# Reshaping a minibinder against an MmgE/PrpD family protein

Our target is an MmgE/PrpD family protein from a Deltaproteobacteria bacterium.

Target sequence: MPDVLHVPPHTEGLTEDQVGDIGLMGLCAFAAGDNVMTGLCARALNPNITTSQRDWARVMLLAALDHLRSSPPPAPTITAKITARGPRSTVPNNAGAVDATVYVDGRHVGDCTLLPRQYDGRLDVWGELDHWADDSLRTALDAGTLSADDVVEAVIAADR

Starting binder: DLRKLKNLKRKAMKRYKKMIKELKEEAENSENPEKILKEIKFEEAFFSFMFKILDKKIEELEQ

Modelled complex:
Amino acid sequence: MPDVLHVPPHTEGLTEDQVGDIGLMGLCAFAAGDNVMTGLCARALNPNITTSQRDWARVMLLAALDHLRSSPPPAPTITAKITARGPRSTVPNNAGAVDATVYVDGRHVGDCTLLPRQYDGRLDVWGELDHWADDSLRTALDAGTLSADDVVEAVIAADR
Amino acid sequence: DLRKLKNLKRKAMKRYKKMIKELKEEAENSENPEKILKEIKFEEAFFSFMFKILDKKIEELEQ
């Protein structure tokens, strides 16, 4: 009894890396609401369509991936500006505390407070996300616009 | 990076659960539920596969 919906996605003809790229691209597109790209990724792995239909979807997707590798979108520039230190900061009991504003491509995305690590004094995030990042910065971090590591490195660079 | 992949999983899973719930409700109210139930099975298999790929990537970065 052929039930093609119980057959796993059709990956024959693709490398393991290509399958991973298509799967990740499909989830990214789906999360963003890009139904065209989501559908293309589904067709590239769909066991219930003809090989020709699958191959056309794969050609389009692999060409798009090759284009991105040849012309990668520029990485956003993450910068910070120090606004207060130590007793004047949001954490006045920590002499090494640093308040900063954070920018993505020159746009202010939110504010944070970093503390020196006990072992080496390096500025870092601390506690839960709402302890060191304001609401706006938390929104940007949740959206994936920047990472906590990006914030830390930008503040450290600005602190010098 | 790891945090971006975890955020992607959370957003995608939330949207996926909503999509499946809406398809199941549509099937309950449809004169021809067989087509909709077949679509649900396809979507479940496809997304399970994609989440497995994402989970593998997350696991690799945590190591």

All structures and outcomes here are computed, with no laboratory measurement behind them.

## The first helix and the target's surface around F30

We begin with Y16F, in the binder's first helix, where the tyrosine rests against the target's F30. Carrying Y16F, the binder is predicted to bind about as well as the starting design, which remains the incumbent, our best design so far. No reliable pose emerges, so we can only tentatively infer that the hydroxyl matters little.

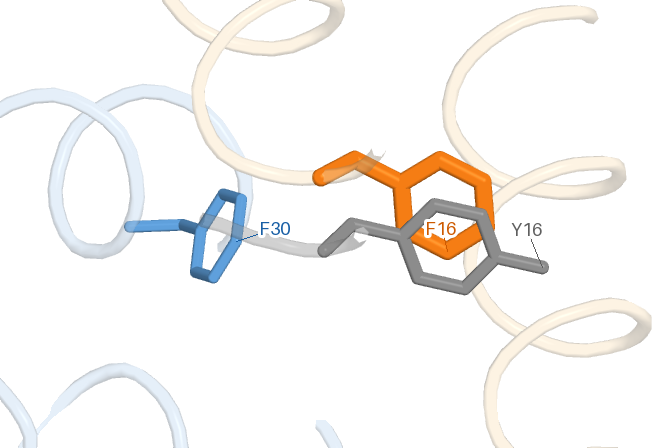
Y16F beside the target's F30, with the old side chain in gray, the new one in orange and target residues in blue. Only one of the repeated predictions is pictured each time, with dashes for its possible hydrogen bonds; the text goes by what most predictions agree on, which may be fewer bonds.

Now take the same tyrosine, with its contact to target F30, and try Y16R. The model says this swap weakens the interface, so we drop it. Again the pose is uncertain. Taken together, the two steps suggest that F30 prefers an aromatic neighbor to a flexible, charged one.

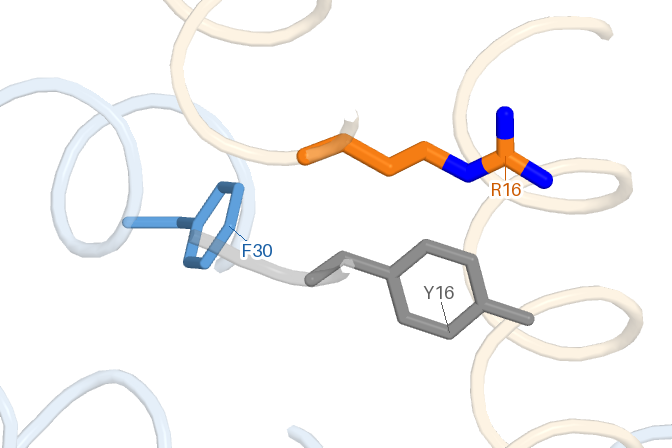
Y16R and the target's F30.

The next step is R3K+K56M. The binder's R3 only grazes target A148, and its K56, in the second helix, has no lasting contact with the target. Under this pair, predicted affinity moves downward, and the incumbent stays. With two swaps and no dependable pose, we cannot say which is responsible.

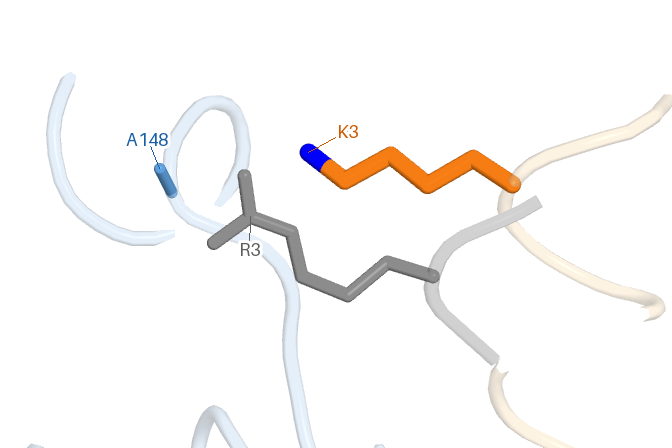
R3K near the target's A148.

Then comes L8R, at a first-helix leucine that lies against the target's L27 and C28. Carrying it, the binder is expected to bind worse than the incumbent. The model cannot place this variant with confidence, but a charge is plausibly a poor substitute for leucine on such a nonpolar patch.

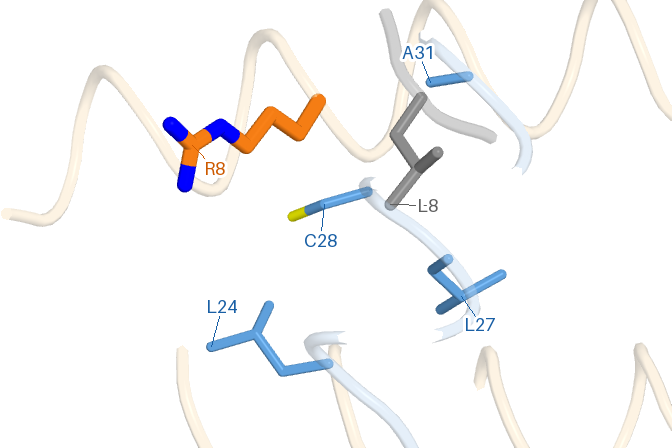
L8R with the target's L24, L27, C28 and A31.

L8K+I53P changes that leucine again, along with a second-helix isoleucine that sits on target V19 and G20. The model says the pair weakens the interface, and it offers no trustworthy pose. Either swap could be the cause: lysine brings charge to the same nonpolar patch, and proline tends to disrupt a helix. We keep neither.

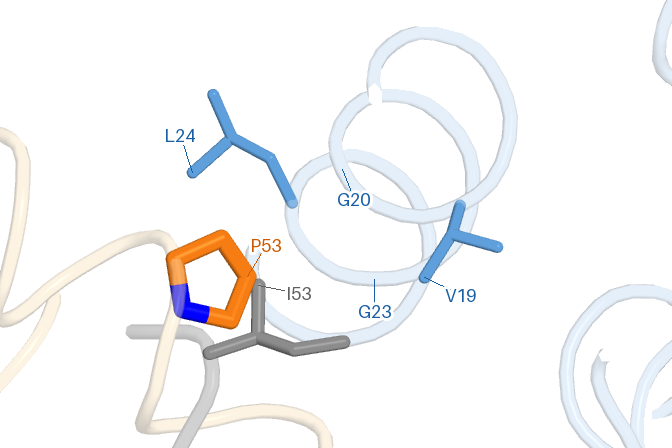
I53P with the target's V19, G20, G23 and L24.

Consider R15K. This first-helix arginine leans on target F30 and hydrogen bonds to its backbone. Under R15K, predicted affinity hardly moves, and the incumbent keeps its arginine. The lysine makes both kinds of contact with F30 and extends them to target A31. It seems that either long, positive side chain can do this job, and that extra contacts need not bring a gain.

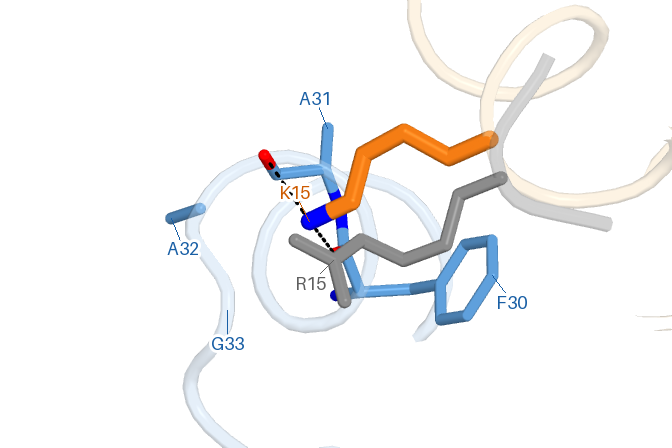
R15K with the target's F30, A31, A32 and G33.

## The target's N-terminal loop

We turn to A45S, in the second helix, where the alanine just brushes the target's L5. Carrying A45S, the binder is predicted to bind better, and this becomes the incumbent. The serine nestles against target L5, H6 and V7 and hydrogen bonds to the backbone of H6 and V7. Elsewhere, the binder's M13 and F51 both pick up contact with target M1.

Why might one hydroxyl help? A loop often leaves backbone groups free for hydrogen bonding, and serine can reach them while adding little bulk. That probably helps settle the start of the target chain against the binder.

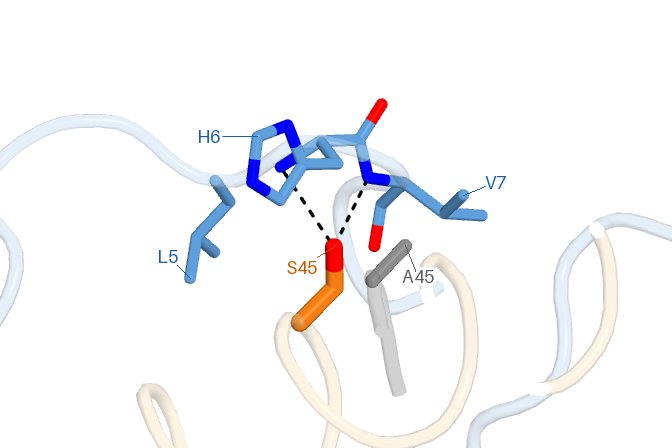
A45S with the target's L5, H6 and V7.

Next is M13R, at the first-helix methionine that now touches target M1. The model says M13R weakens the interface, so the methionine stays. Arginine finds no steady partner, the pose shifts, and the binder's F51 loses M1 as well. The likely reading is that M13 and F51 together give the target's methionine a nonpolar resting place, which a charge disturbs.

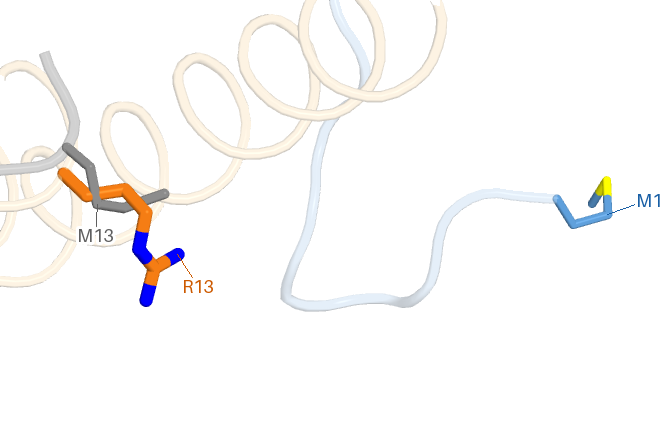
M13R and the target's M1.

## The second helix across the target's face

I53T changes the isoleucine that, in the incumbent, covers target V19, G20 and L24. Under I53T, computed affinity moves downward, and we discard the swap. There is no firm pose to inspect. Threonine keeps the branched shape but is smaller and more polar, so it probably covers this nonpolar surface less well.

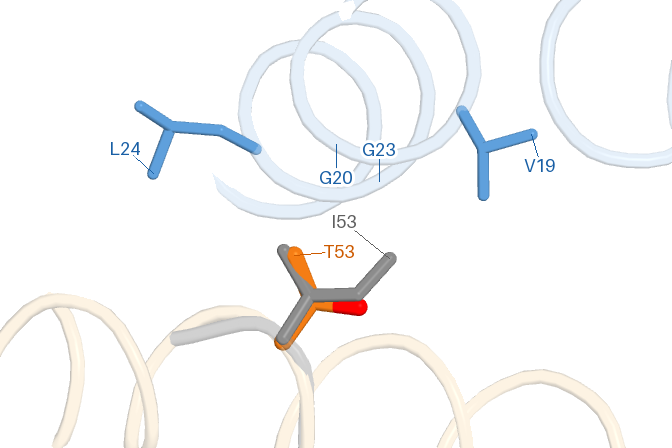
I53T with the target's V19, G20, G23 and L24.

With F51Y, we alter the binder ring that touches both M1 and L27 of the target. Carrying it, the binder is expected to bind worse than the incumbent, and its placement is uncertain. Perhaps the added hydroxyl finds no room, or no polar partner, between those two hydrophobic side chains.

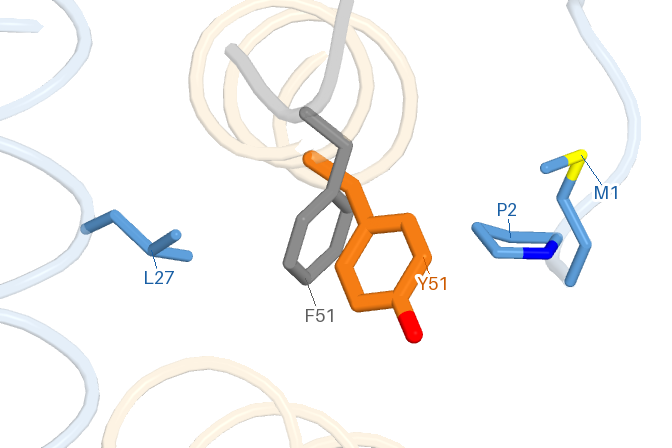
F51Y with the target's M1, P2 and L27.

Next door is M50F. The binder's methionine lies over G23, G26 and L27 in a target helix. The model says M50F weakens the interface, so we leave it behind. No convincing pose comes back, but glycines let a partner approach the backbone closely, and a broad, rigid ring may be too much for that space.

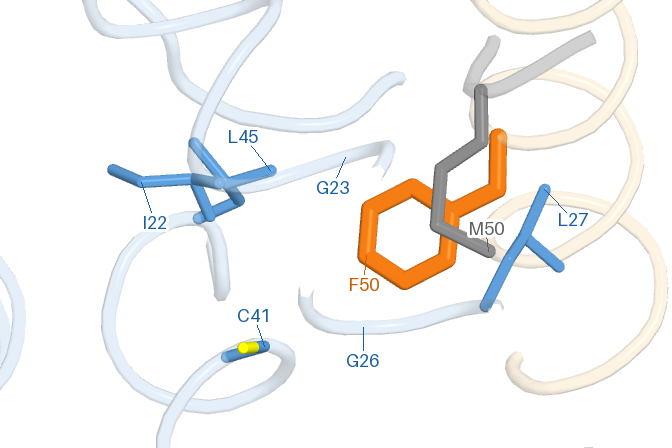
M50F with the target's I22, G23, G26, L27, C41 and L45.

E44R reverses the charge of a binder residue that makes only glancing contact with target H6. Under this swap, predicted affinity falls, and the glutamate stays. The pose is unresolved, and so light a contact does not explain the result.

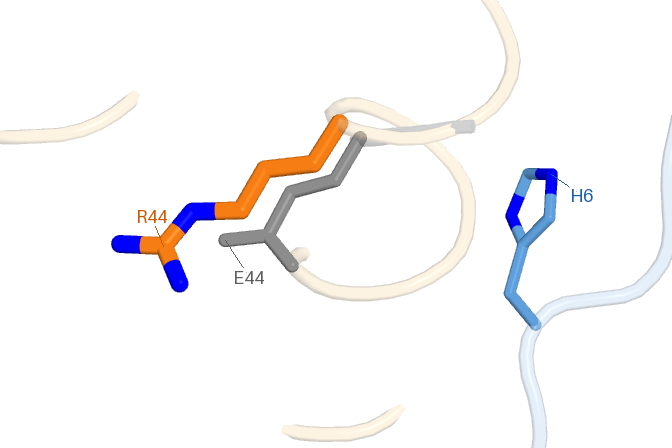
E44R and the target's H6.

Now two neighboring rings change together, in F46H+F47Y. The binder's F46 sits on target C41 and A42, and its F47 on target L27 and F30. Carrying both swaps, the binder is predicted to bind far better, and we have a new incumbent.

The contacts change surprisingly little. H46 keeps target A42 but lets go of C41, while Y47 keeps both L27 and F30. The binder's F42 trades target A42 for V7. Both new rings are more polar, which might suit partly exposed positions, but the contacts do not account for a gain this large. Neither swap is tested alone, so the credit belongs to the pair.

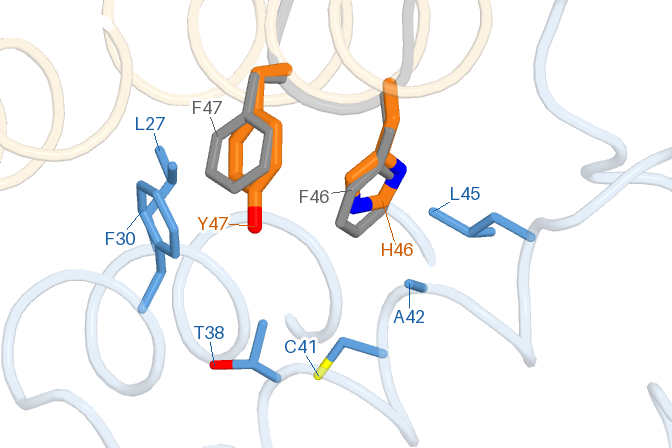
F46H+F47Y with the target's L27, F30, T38, C41, A42 and L45.

## The flank and the center of the interface

Back in the first helix, we try K11W, where the incumbent's lysine scarcely reaches target A31. The model says K11W weakens the interface, and we keep the lysine. The tryptophan does find a contact, against target D142. An acidic side chain is probably a poor partner for a large, mostly nonpolar ring, especially when that ring replaces a positive charge.

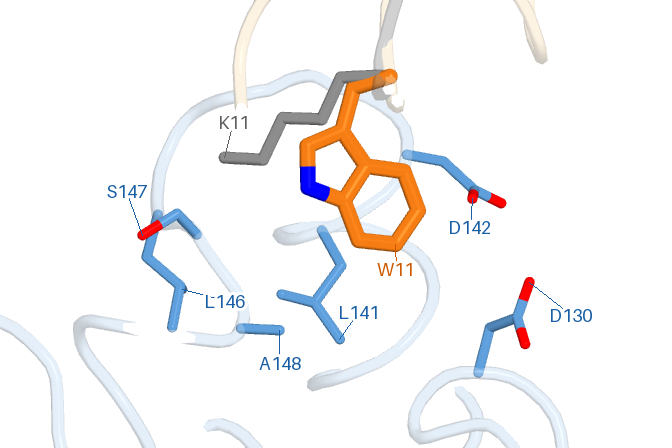
K11W with the target's D130, L141, D142, L146, S147 and A148, the old binder laid onto the new pose.

M50L returns us to the binder methionine over target G23, G26 and L27. Under M50L, predicted affinity moves upward, and leucine joins the incumbent. It touches the same three residues, so the contacts alone do not explain the gain. Leucine is compact, favors helices and has less flexibility to give up on binding. Set beside the phenylalanine result, this suggests that a snug aliphatic fit matters more here than bulk.

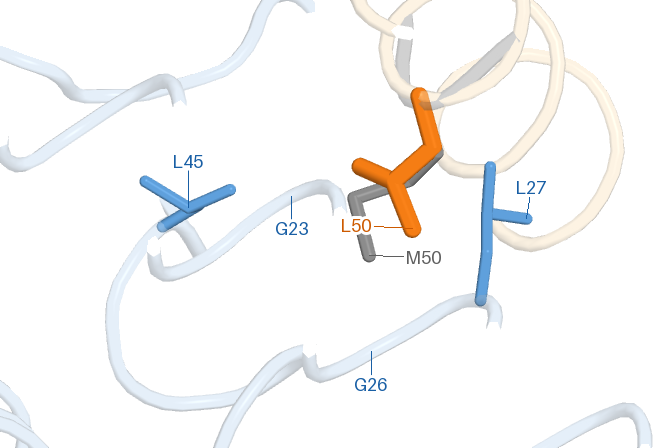
M50L with the target's G23, G26, L27 and L45, the old binder laid onto the new pose.

## Where the second helix meets the loop

S48Y replaces a binder serine that touches target P2 and hydrogen bonds to its backbone. Carrying S48Y, the binder is expected to bind far worse than the incumbent, so the serine stays. The tyrosine lies against target M1 and L5, and the bond to P2 is gone. Farther along, the binder's L50 loses target G26 and its I53 loses target G20. The large ring seems both to remove an anchor and to wedge the helix away from its seat.

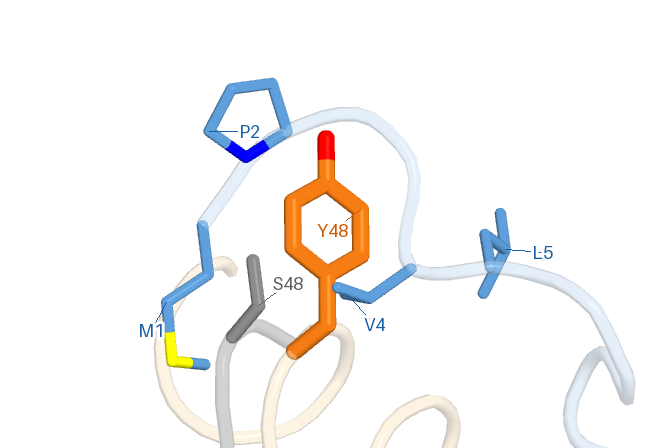
S48Y with the target's M1, P2, V4 and L5.

F49K changes a binder ring that reaches L5, P9 and T11 in the target's loop and V19 and L45 in its helices. The model says this swap weakens the interface greatly, and we set it aside. The lysine holds no steady contact. The binder's S45 also loses its hydrogen bond to target H6, and both S45 and F42 lose their close fit against target V7. We can infer that the phenylalanine fills a largely hydrophobic pocket and helps hold the loop where its neighbors can grip it.

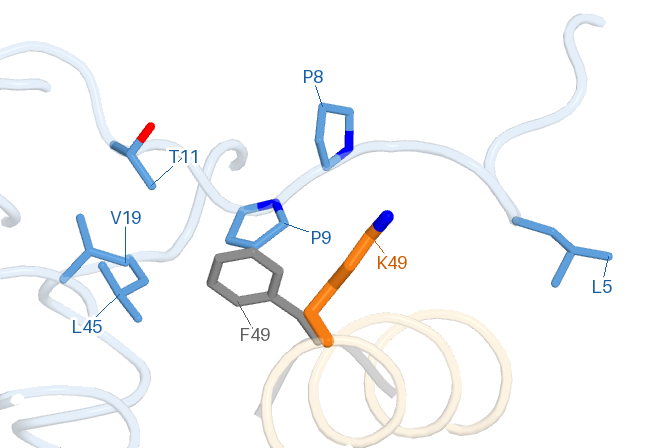
F49K with the target's L5, P8, P9, T11, V19 and L45.

## The interface as a whole

The best design overall carries A45S+F46H+F47Y+M50L. It is predicted to bind far better than the starting binder, and its interface is modelled with confidence.

Final binder: DLRKLKNLKRKAMKRYKKMIKELKEEAENSENPEKILKEIKFEESHYSFLFKILDKKIEELEQ

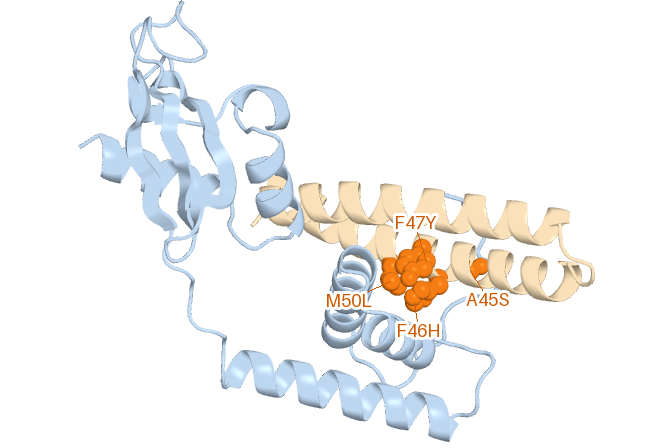
The final complex, with the target in pale blue, the binder in pale orange and the side chains that differ from the start as orange spheres.

So what does this target want? The predictions favor a nonpolar core, supplied mostly by the binder's second helix. That means an aromatic F49 between the target's loop and helices, a compact L50 over target G23, G26 and L27, and hydrophobic F51 and I53 beside them. H46 and Y47 are favored as a pair. From the first helix, the predictions favor nonpolar L8 against target L27 and C28, and M13 against target M1. Target F30 appears to suit a ring at binder position 16 and either arginine or lysine at 15.

Along the target's N-terminal loop, the predictions favor small hydrogen-bonding side chains, with binder S45 reaching the backbone of H6 and V7, and S48 that of P2. On the flank, the final model shows salt bridges from binder R3 to target D124 and D149, and from binder R10 to target D142, though no step isolates their value.

The predictions argue against charge at binder positions 8, 13, 16 and 49, against large rings at 11, 48 and 50, and against tyrosine at 51, threonine at 53 and arginine at 44. They favor keeping the nonpolar contacts snug and placing small polar groups where the target's backbone can meet them.